Edits to a minibinder against a Klosneuvirinae acetyltransferase

The target is an acetyltransferase (GNAT) family protein from unclassified Klosneuvirinae.

Target sequence: MYNISKLRKWDYTRGYLQLLNQLDEPNNNRTHVISYEKFRRQYNKLTSNIFVMRDKNKVIASGSIFIEKKFTHNLGSVGHIEDIVVDKNYRKEGLGKQILDKLINYAKGNGCYEVVSNCTEKNIRFYKKCRFIRKETKMVYKIKD

Starting binder sequence: SLEEIDKQFSRAIQLIGKIKQALFAILGKTEARIKAAKKKGKKADPKDVKKAKKLIKLISKLDSIAKSLSLAQDELEKIMS

In silico complex, binder last:
């Protein structure tokens, strides 16, 4: 059983960015090693809440949630889940669901009436097993190529 | 300047990450030797077992140092603000 807690700055030396490199990169995309200076600056600017699992001092799973406050739905809130990843050597232990459940509970504690995620076709089954329903289609306007 | 000192904290933390990566490589080789002996039904070399334990302890110490440096850097940045 792995505890789930927020990302800390010192997770930089515990493989956090290396874990993020395991997110879907189908076209030979190589993630450059981000310096600690750049990592720290971005960390201090985060508006999302990033949760991680650690096996001792190694980050083995991660997920992110952003809480959107709205005027609609009686001043409701929506939780936006992004970037769920489990280390390839730790898959088949249900850790993805555990991270997802943590994020859903975080959204409930923040007054969210729903939680949403944008996923690729290959991840639809995972979300359906976690009781998500397929609802809308994502439309993208590219600002930068 | 305080800005240059802040950059040196970041460089130190990044260096700890590189040192950890090198130590993990040595630990991985040591653990492979232990596993190979076990697969052959043999007892692992006591020197390899001792080396692996020391490497794990050293890596754990480096994790504590990186955390302490990050917290100290937070204090420096409060002075800079």
């Amino acid at each position: 059983m792995y505890n789930i807690s927020k990302l800390r700055k010192w997770d930089y030396t515990r493989g956090y960015l290396q874990l993020l490199n395991q997110l879907d990169e189908p076209n030979n995309n190589r993630t450059h090693v981000i310096s600690y200076e750049k990592f720290r600056r971005q960390y201090n600017k985060l508006t999302s809440n990033i949760f991680v699992m650690r096996d001792k001092n190694k980050v083995i799973a991660s997920g992110s949630i952003f809480i959107e406050k709205k005027f609609t739905h009686n001043l409701g809130s929506v939780g936006h889940i992004e970037d769920i990843v489990v280390d390839k050597n730790y898959r088949k232990e249900g850790l993805g669901k555990q991270i997802l459940d943590k994020l859903i509970n975080y959204a409930k504690g923040n007054g969210c009436y729903e939680v949403v995620s944008n996923c690729t076709e290959k991840n639809i089954r995972f979300y359906k097993k976690c009781r998500f329903i397929r609802k809308e289609t994502k439309m993208v306007y590219k600002i930068k190529d | 300047s305080l800005e240059e000192i802040d950059k040196q904290f970041s460089r130190a933390i990044q260096l700890i990450g590189k040192i950890k990566q090198a130590l993990f490589a040595i630990l991985g080789k040591t653990e492979a030797r232990i596993k190979a002996a076990k697969k052959k039904g043999k007892k692992a070399d006591p020197k390899d077992v001792k080396k692996a334990k020391k490497l794990i302890k050293l890596i754990s110490k480096l994790d504590s140092i990186a955390k302490s440096l990050s917290l100290a850097q937070d204090e420096l940045e409060k002075i800079m603000s």

All structures and effects on binding described here are computed predictions, not measurements.

The first variant combines S70E and I79L, and its predicted affinity is essentially unaltered. Binder S70 hydrogen-bonds to target Y36, whereas E70 lies against target K9, W10 and Y36 and forms a salt bridge with R40. Position 79 has no stable contact in either form. The new contacts may only offset the lost hydrogen bond, and the starting design remains the parent sequence.

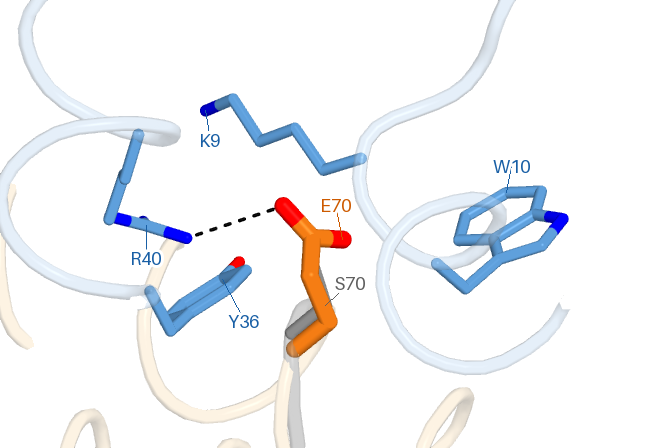
S70E beside target K9, W10, Y36 and R40, with the old side chain in gray, the new one in orange and target residues in blue. Dashes in these pictures mark polar contacts in a single prediction; the description keeps to bonds found in a majority of the models.

Taken as a pair, I13S and D74K appear to disfavor predicted binding strongly. In the parent sequence, I13 rests against target Y36, and D74 forms salt bridges with target K9 and R40. The variant cannot be placed reliably on the target. Serine offers little hydrophobic surface and lysine would face positive charges, so either edit could be responsible. Neither is kept.

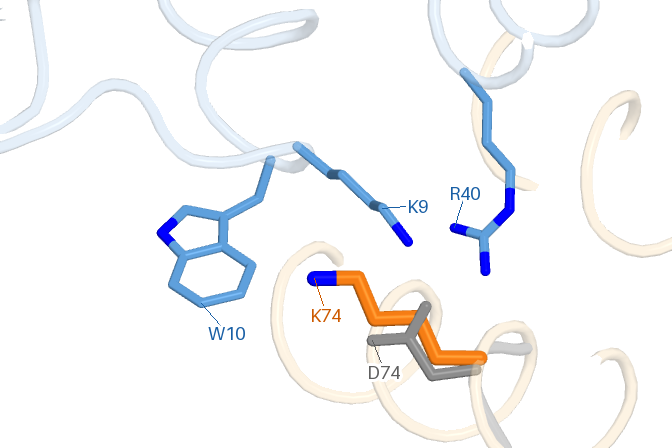
D74K near target K9, W10 and R40, with the variant laid onto the earlier design's pose.

With A66I, predicted binding moves in neither direction. Binder A66 contacts target T13, and the larger isoleucine also reaches W10. The site seems to have room for a branched hydrophobic group without rewarding it, and alanine stays.

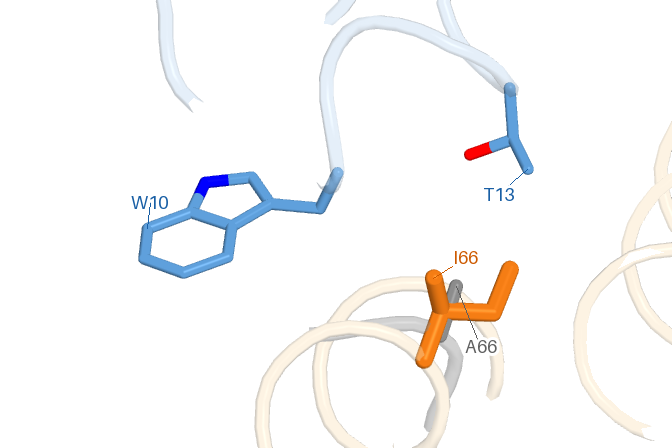
A66I with target W10 and T13.

The next edit, Q21L, is predicted to help binding. Q21 has no persistent target contact, and L21 only grazes target Q18. Elsewhere, binder K20 gains a hydrogen bond to target T13 while coming close to the like-charged R14, and binder D63 trades its hydrogen bond to target N57 for a salt bridge with R14. The leucine's own contact explains little, so the benefit may be indirect. This variant becomes the parent sequence.

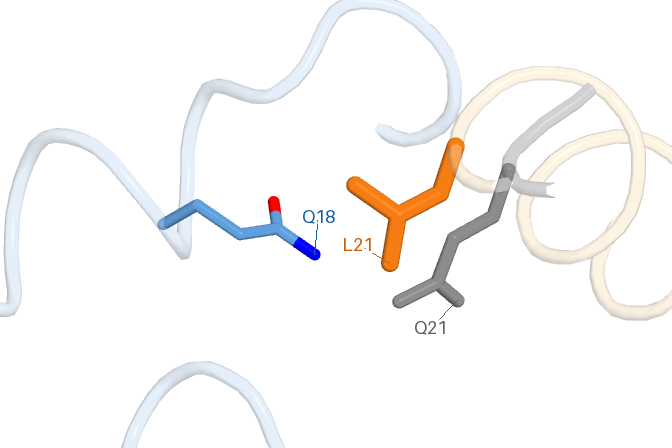
Q21L with target Q18.

For predicted binding, G17D with D63E is harmful. Binder G17 scarcely meets target T13, while D17 presses against Y12 and T13. E63 hydrogen-bonds to target N57 and the R14 backbone but lacks the salt bridge that D63 makes with R14. Binder K20 also loses a hydrogen bond to T13. The missing salt bridge and the charge introduced at 17 are both plausible costs, and the pair is dropped.

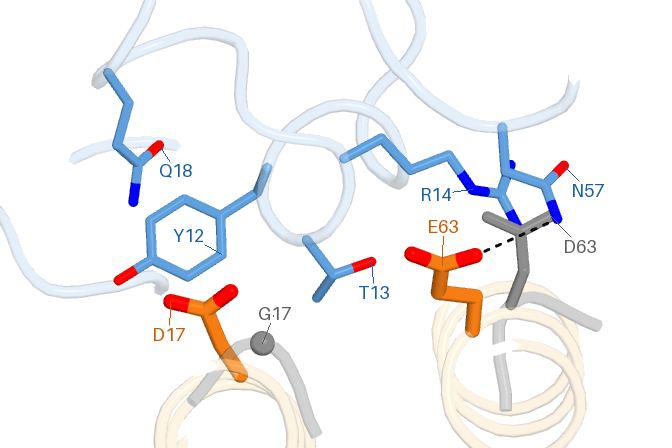
D63E and G17D with target Y12, T13, R14, Q18 and N57.

Predicted affinity for Q14K with S70N is severely compromised. Binder Q14 normally sits against target Y12 and S35 and hydrogen-bonds to the Y36 backbone, while S70 hydrogen-bonds to Y36. No dependable binding mode emerges for the variant, which is discarded. The earlier tolerance of glutamate at 70 casts suspicion on Q14K, although neither edit is tested alone.

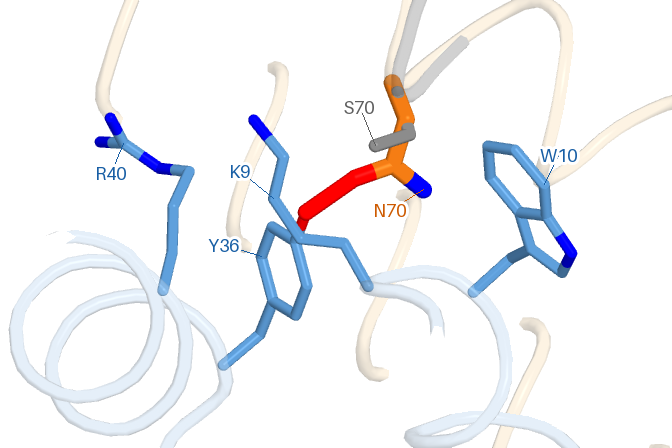
S70N with target K9, W10, Y36 and R40.

On its own, L71N appears to be binding-neutral in the prediction. Binder L71 packs against target W10, which the smaller, polar asparagine only brushes. This hydrophobic contact therefore seems dispensable, though the parent sequence retains leucine.

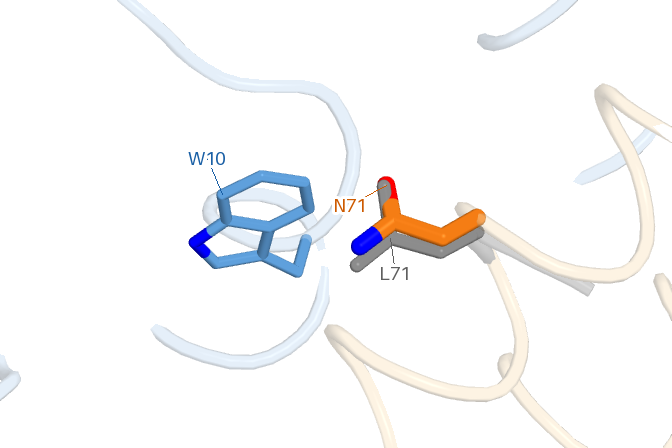
L71N with target W10.

K20M shifts predicted binding sharply upward. Binder K20 hydrogen-bonds to target T13, including its backbone, but holds a positive charge near target R14. Methionine gives up the hydrogen bonds and keeps the packing against T13. Binder L21 now settles against target Q18, F24 packs against R14, and D63 regains its hydrogen bond to N57. Relief of charge repulsion probably lets this part of the binder seat more closely. The edit joins the parent sequence.

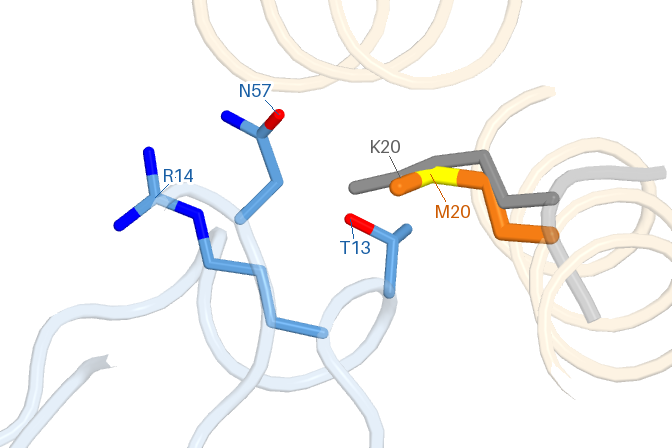
K20M with target T13, R14 and N57.

The pairing of L21F and D63Y is predicted to hurt binding greatly. F21 contacts target Q18 just as leucine does. Y63 hydrogen-bonds to target W10 and lies against W10 and R14, but the aspartate's salt bridge with R14 and its contacts with N57 are gone. New contacts from binder I16 to target T13 and from binder E31 to target K56 do not compensate. Losing the charge partner for R14 is a likely cause, though L21F may contribute, and neither edit is retained.

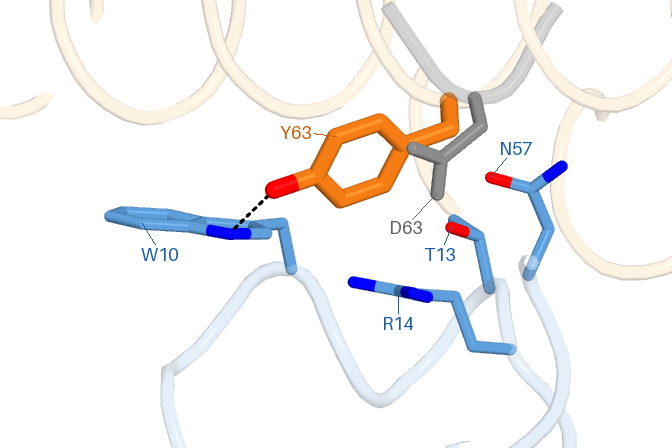
D63Y with target W10, T13, R14 and N57.

For predicted binding, I13E with Q14D is very harmful. The edits remove the isoleucine that covers target Y36 and the glutamine that bonds to its backbone, and the variant has no reliable placement. Glutamate is a poor substitute for a hydrophobic contact, and aspartate is shorter than glutamine and lacks its donor group. The two effects cannot be separated, and the parent sequence is unchanged.

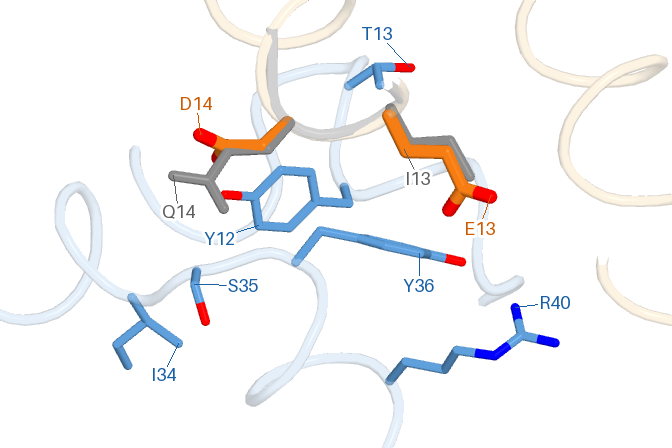
Q14D and I13E near target Y12, T13, I34, S35, Y36 and R40, with the variant laid onto the earlier design's pose.

Predicted affinity for I16V with S64K is improved. Binder I16 only skims target T13, and V16 has no lasting contact, nor does either residue at 64. Binder E31 gains a salt bridge with target K56, while I59 loses its packing against target N57 and D63 its hydrogen bond to that residue. These changes do not clearly explain the gain or assign it to one edit. Both are carried forward.

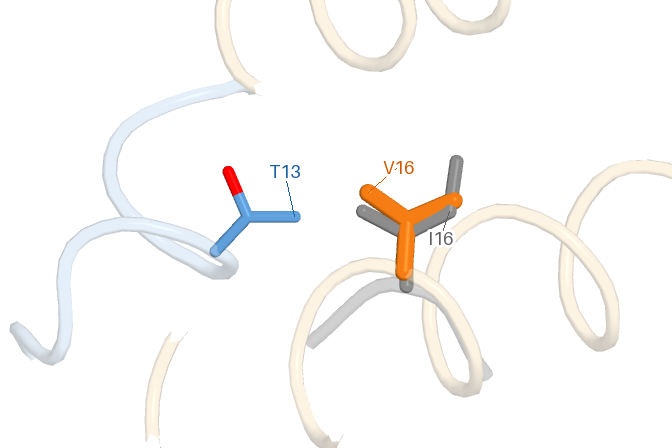
I16V with target T13.

By itself, S60A appears neutral for predicted binding. Serine and alanine both make only marginal contact with target N57, suggesting that the hydroxyl contributes little. The edit is not adopted from this variant.

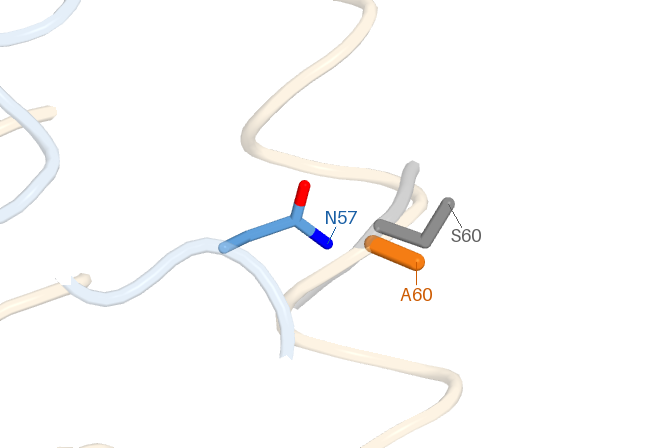
S60A with target N57.

F24L with S60Q moves predicted binding downward. Binder F24 lies against target R14, N57 and K58, whereas leucine loses R14 and hardly reaches the other two. Q60, like serine, only grazes N57. Binder I59 and D63 recover contacts with N57, but the E31 salt bridge to target K56 and the packing of Q14 against target Y12 disappear. The broad aromatic ring probably fills this site better than leucine, although that edit is not isolated. The pair is set aside.

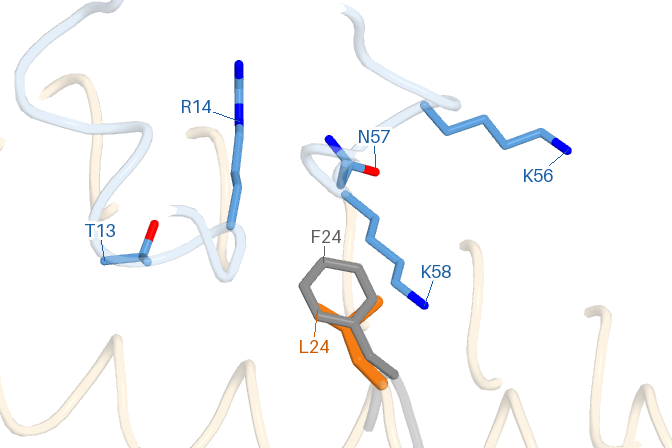
F24L with target T13, R14, K56, N57 and K58.

The combination of G17I and E31S is predicted to hurt binding badly. In the parent sequence, G17 lies just within reach of target T13, and E31 pairs with target K56. The variant yields no trustworthy complex and is discarded. Isoleucine may crowd a closely approaching helix, which would also fit the result with G17D, but serine removes a salt bridge at the same time.

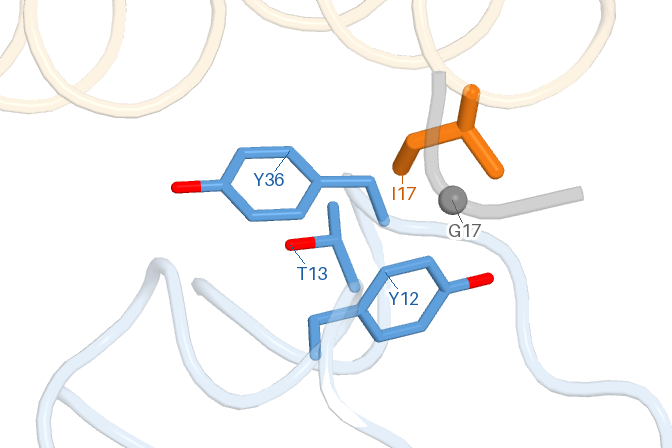
G17I with target Y12, T13 and Y36.

For predicted binding, K53E is inconsequential. Neither residue at this binder position maintains contact with the target, which probably explains why reversing the charge matters so little. Lysine stays.

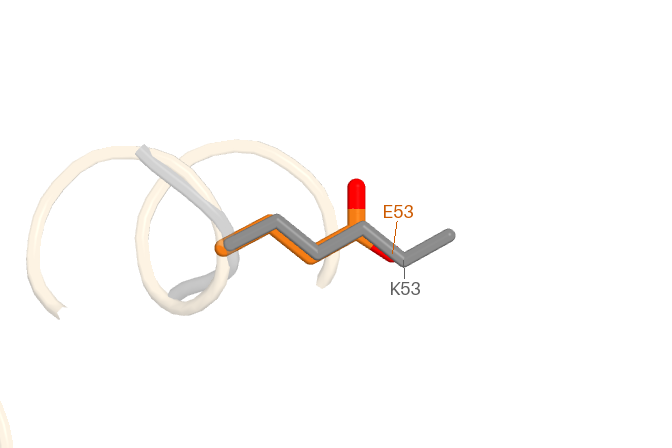
K53E, with no target residue close enough to be drawn.

Predicted affinity for A22P with S60A is improved. Position 22 has no stable target contact before or after, and position 60 still only brushes target N57. Binder S10 gains packing against target Y36. Because S60A alone is neutral in the same parent sequence, the gain appears to require the proline, alone or in combination. Proline may adjust the shape of the first helix, but the contacts do not establish a mechanism. Both edits enter the parent sequence.

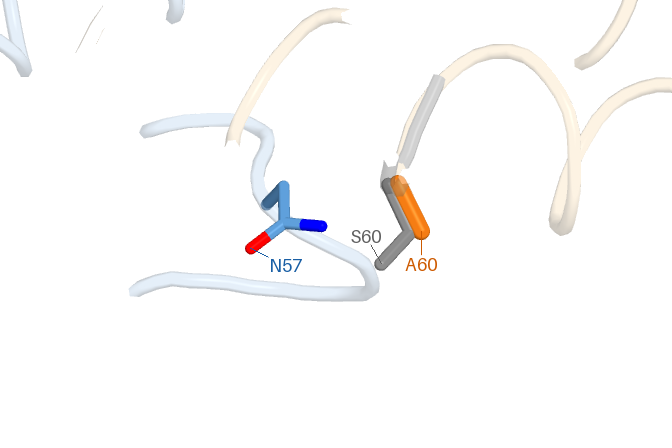
S60A with target N57.

Taken alone, K7R appears binding-neutral in the prediction. Both side chains make only glancing contact with target E37, and binder Q14 loses its packing against target Y12. The exchange preserves the charge without forming a salt bridge, and it is not kept.

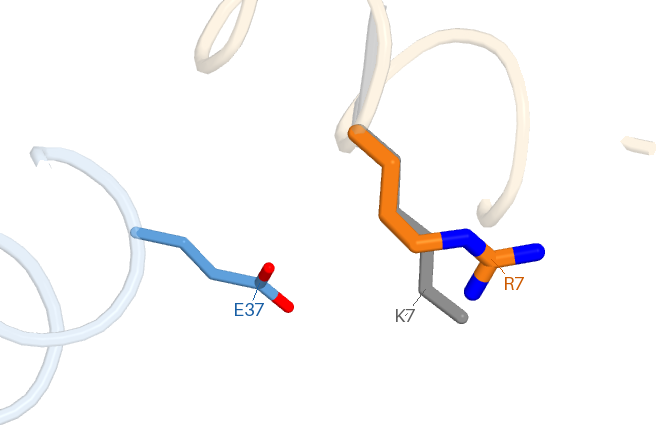
K7R with target E37.

S70I with Q73E leaves predicted binding about level. In the current parent sequence, S70 only lightly touches target K9, W10 and Y36, and isoleucine packs against each of them. E73 keeps the glutamine's contact with target R40 and adds a salt bridge, while binder S10 loses its packing against Y36. Binder E77 already pairs with R40, so another acid may add little. Neither edit is adopted.

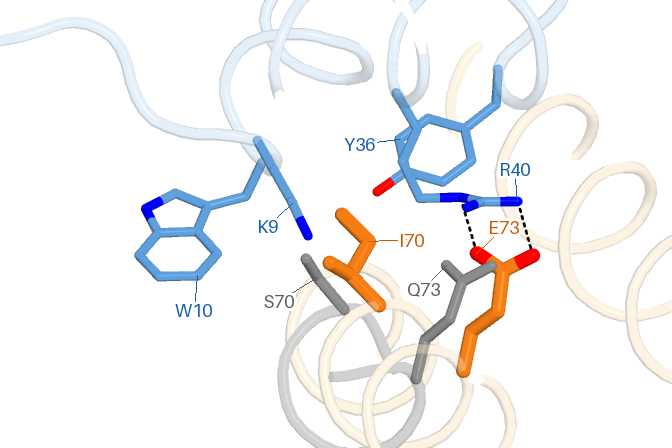
S70I and Q73E with target K9, W10, Y36 and R40.

I59E is predicted to hurt binding. Binder I59 lightly touches target K56 and N57, whereas glutamate grazes only N57 and forms no salt bridge with K56. Binder V16 gains packing against target T13. These small changes do not readily explain the loss, though isoleucine may help support the binder's own fold. The edit is dropped.

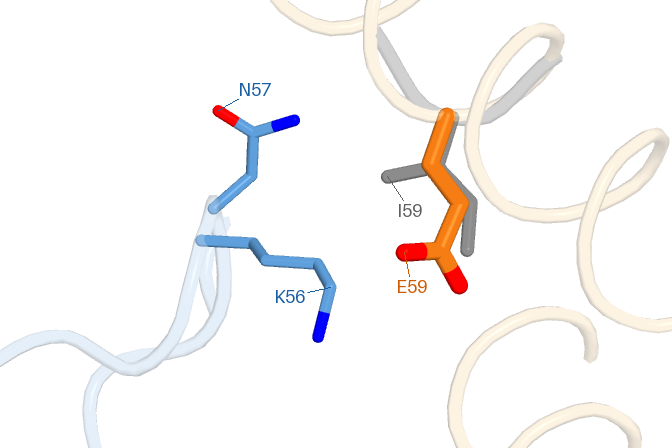
I59E with target K56 and N57.

The best design overall carries I16V, K20M, Q21L, A22P, S60A and S64K. Its modelled interface is confident, and its predicted binding is far better than that of the starting design.

Final binder sequence: SLEEIDKQFSRAIQLVGKIMLPLFAILGKTEARIKAAKKKGKKADPKDVKKAKKLIKLIAKLDKIAKSLSLAQDELEKIMS

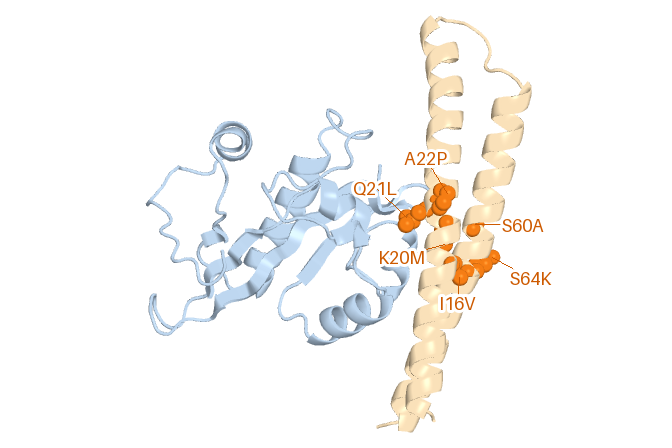
The final complex, with the target in pale blue, the binder in pale orange and side chains that differ from the start as orange spheres.

The predictions favor a binder that covers target Y36 with a hydrophobic side chain at 13 and bonds to its backbone with glutamine at 14. Around target T13 and R14, they favor uncharged, hydrophobic methionine at 20, the clearest single gain, along with glycine at 17 and an aromatic ring at 24 that also reaches N57 and K58. Leucine is preferred to glutamine at 21, beside target Q18. Acidic binder residues meet the target's positive charges: D63 with R14, D74 with K9, E77 with R40 and E31 with K56. Support for positions 13, 14, 17, 24, 31, 63 and 74 comes from paired edits, so their individual importance is less certain, and E77 is untested.

The predictions argue against lysine at 20 beside target R14 and glutamate at 59 and, more tentatively, against a larger residue at 17, a polar residue at 13, a charged one at 14, or replacing the aspartates at 63 and 74. Extra contacts from positions 66, 70 and 73 bring no evident predicted benefit, while the paired edits that include V16, K64 and P22 are favored even though these residues make no stable contact with the target.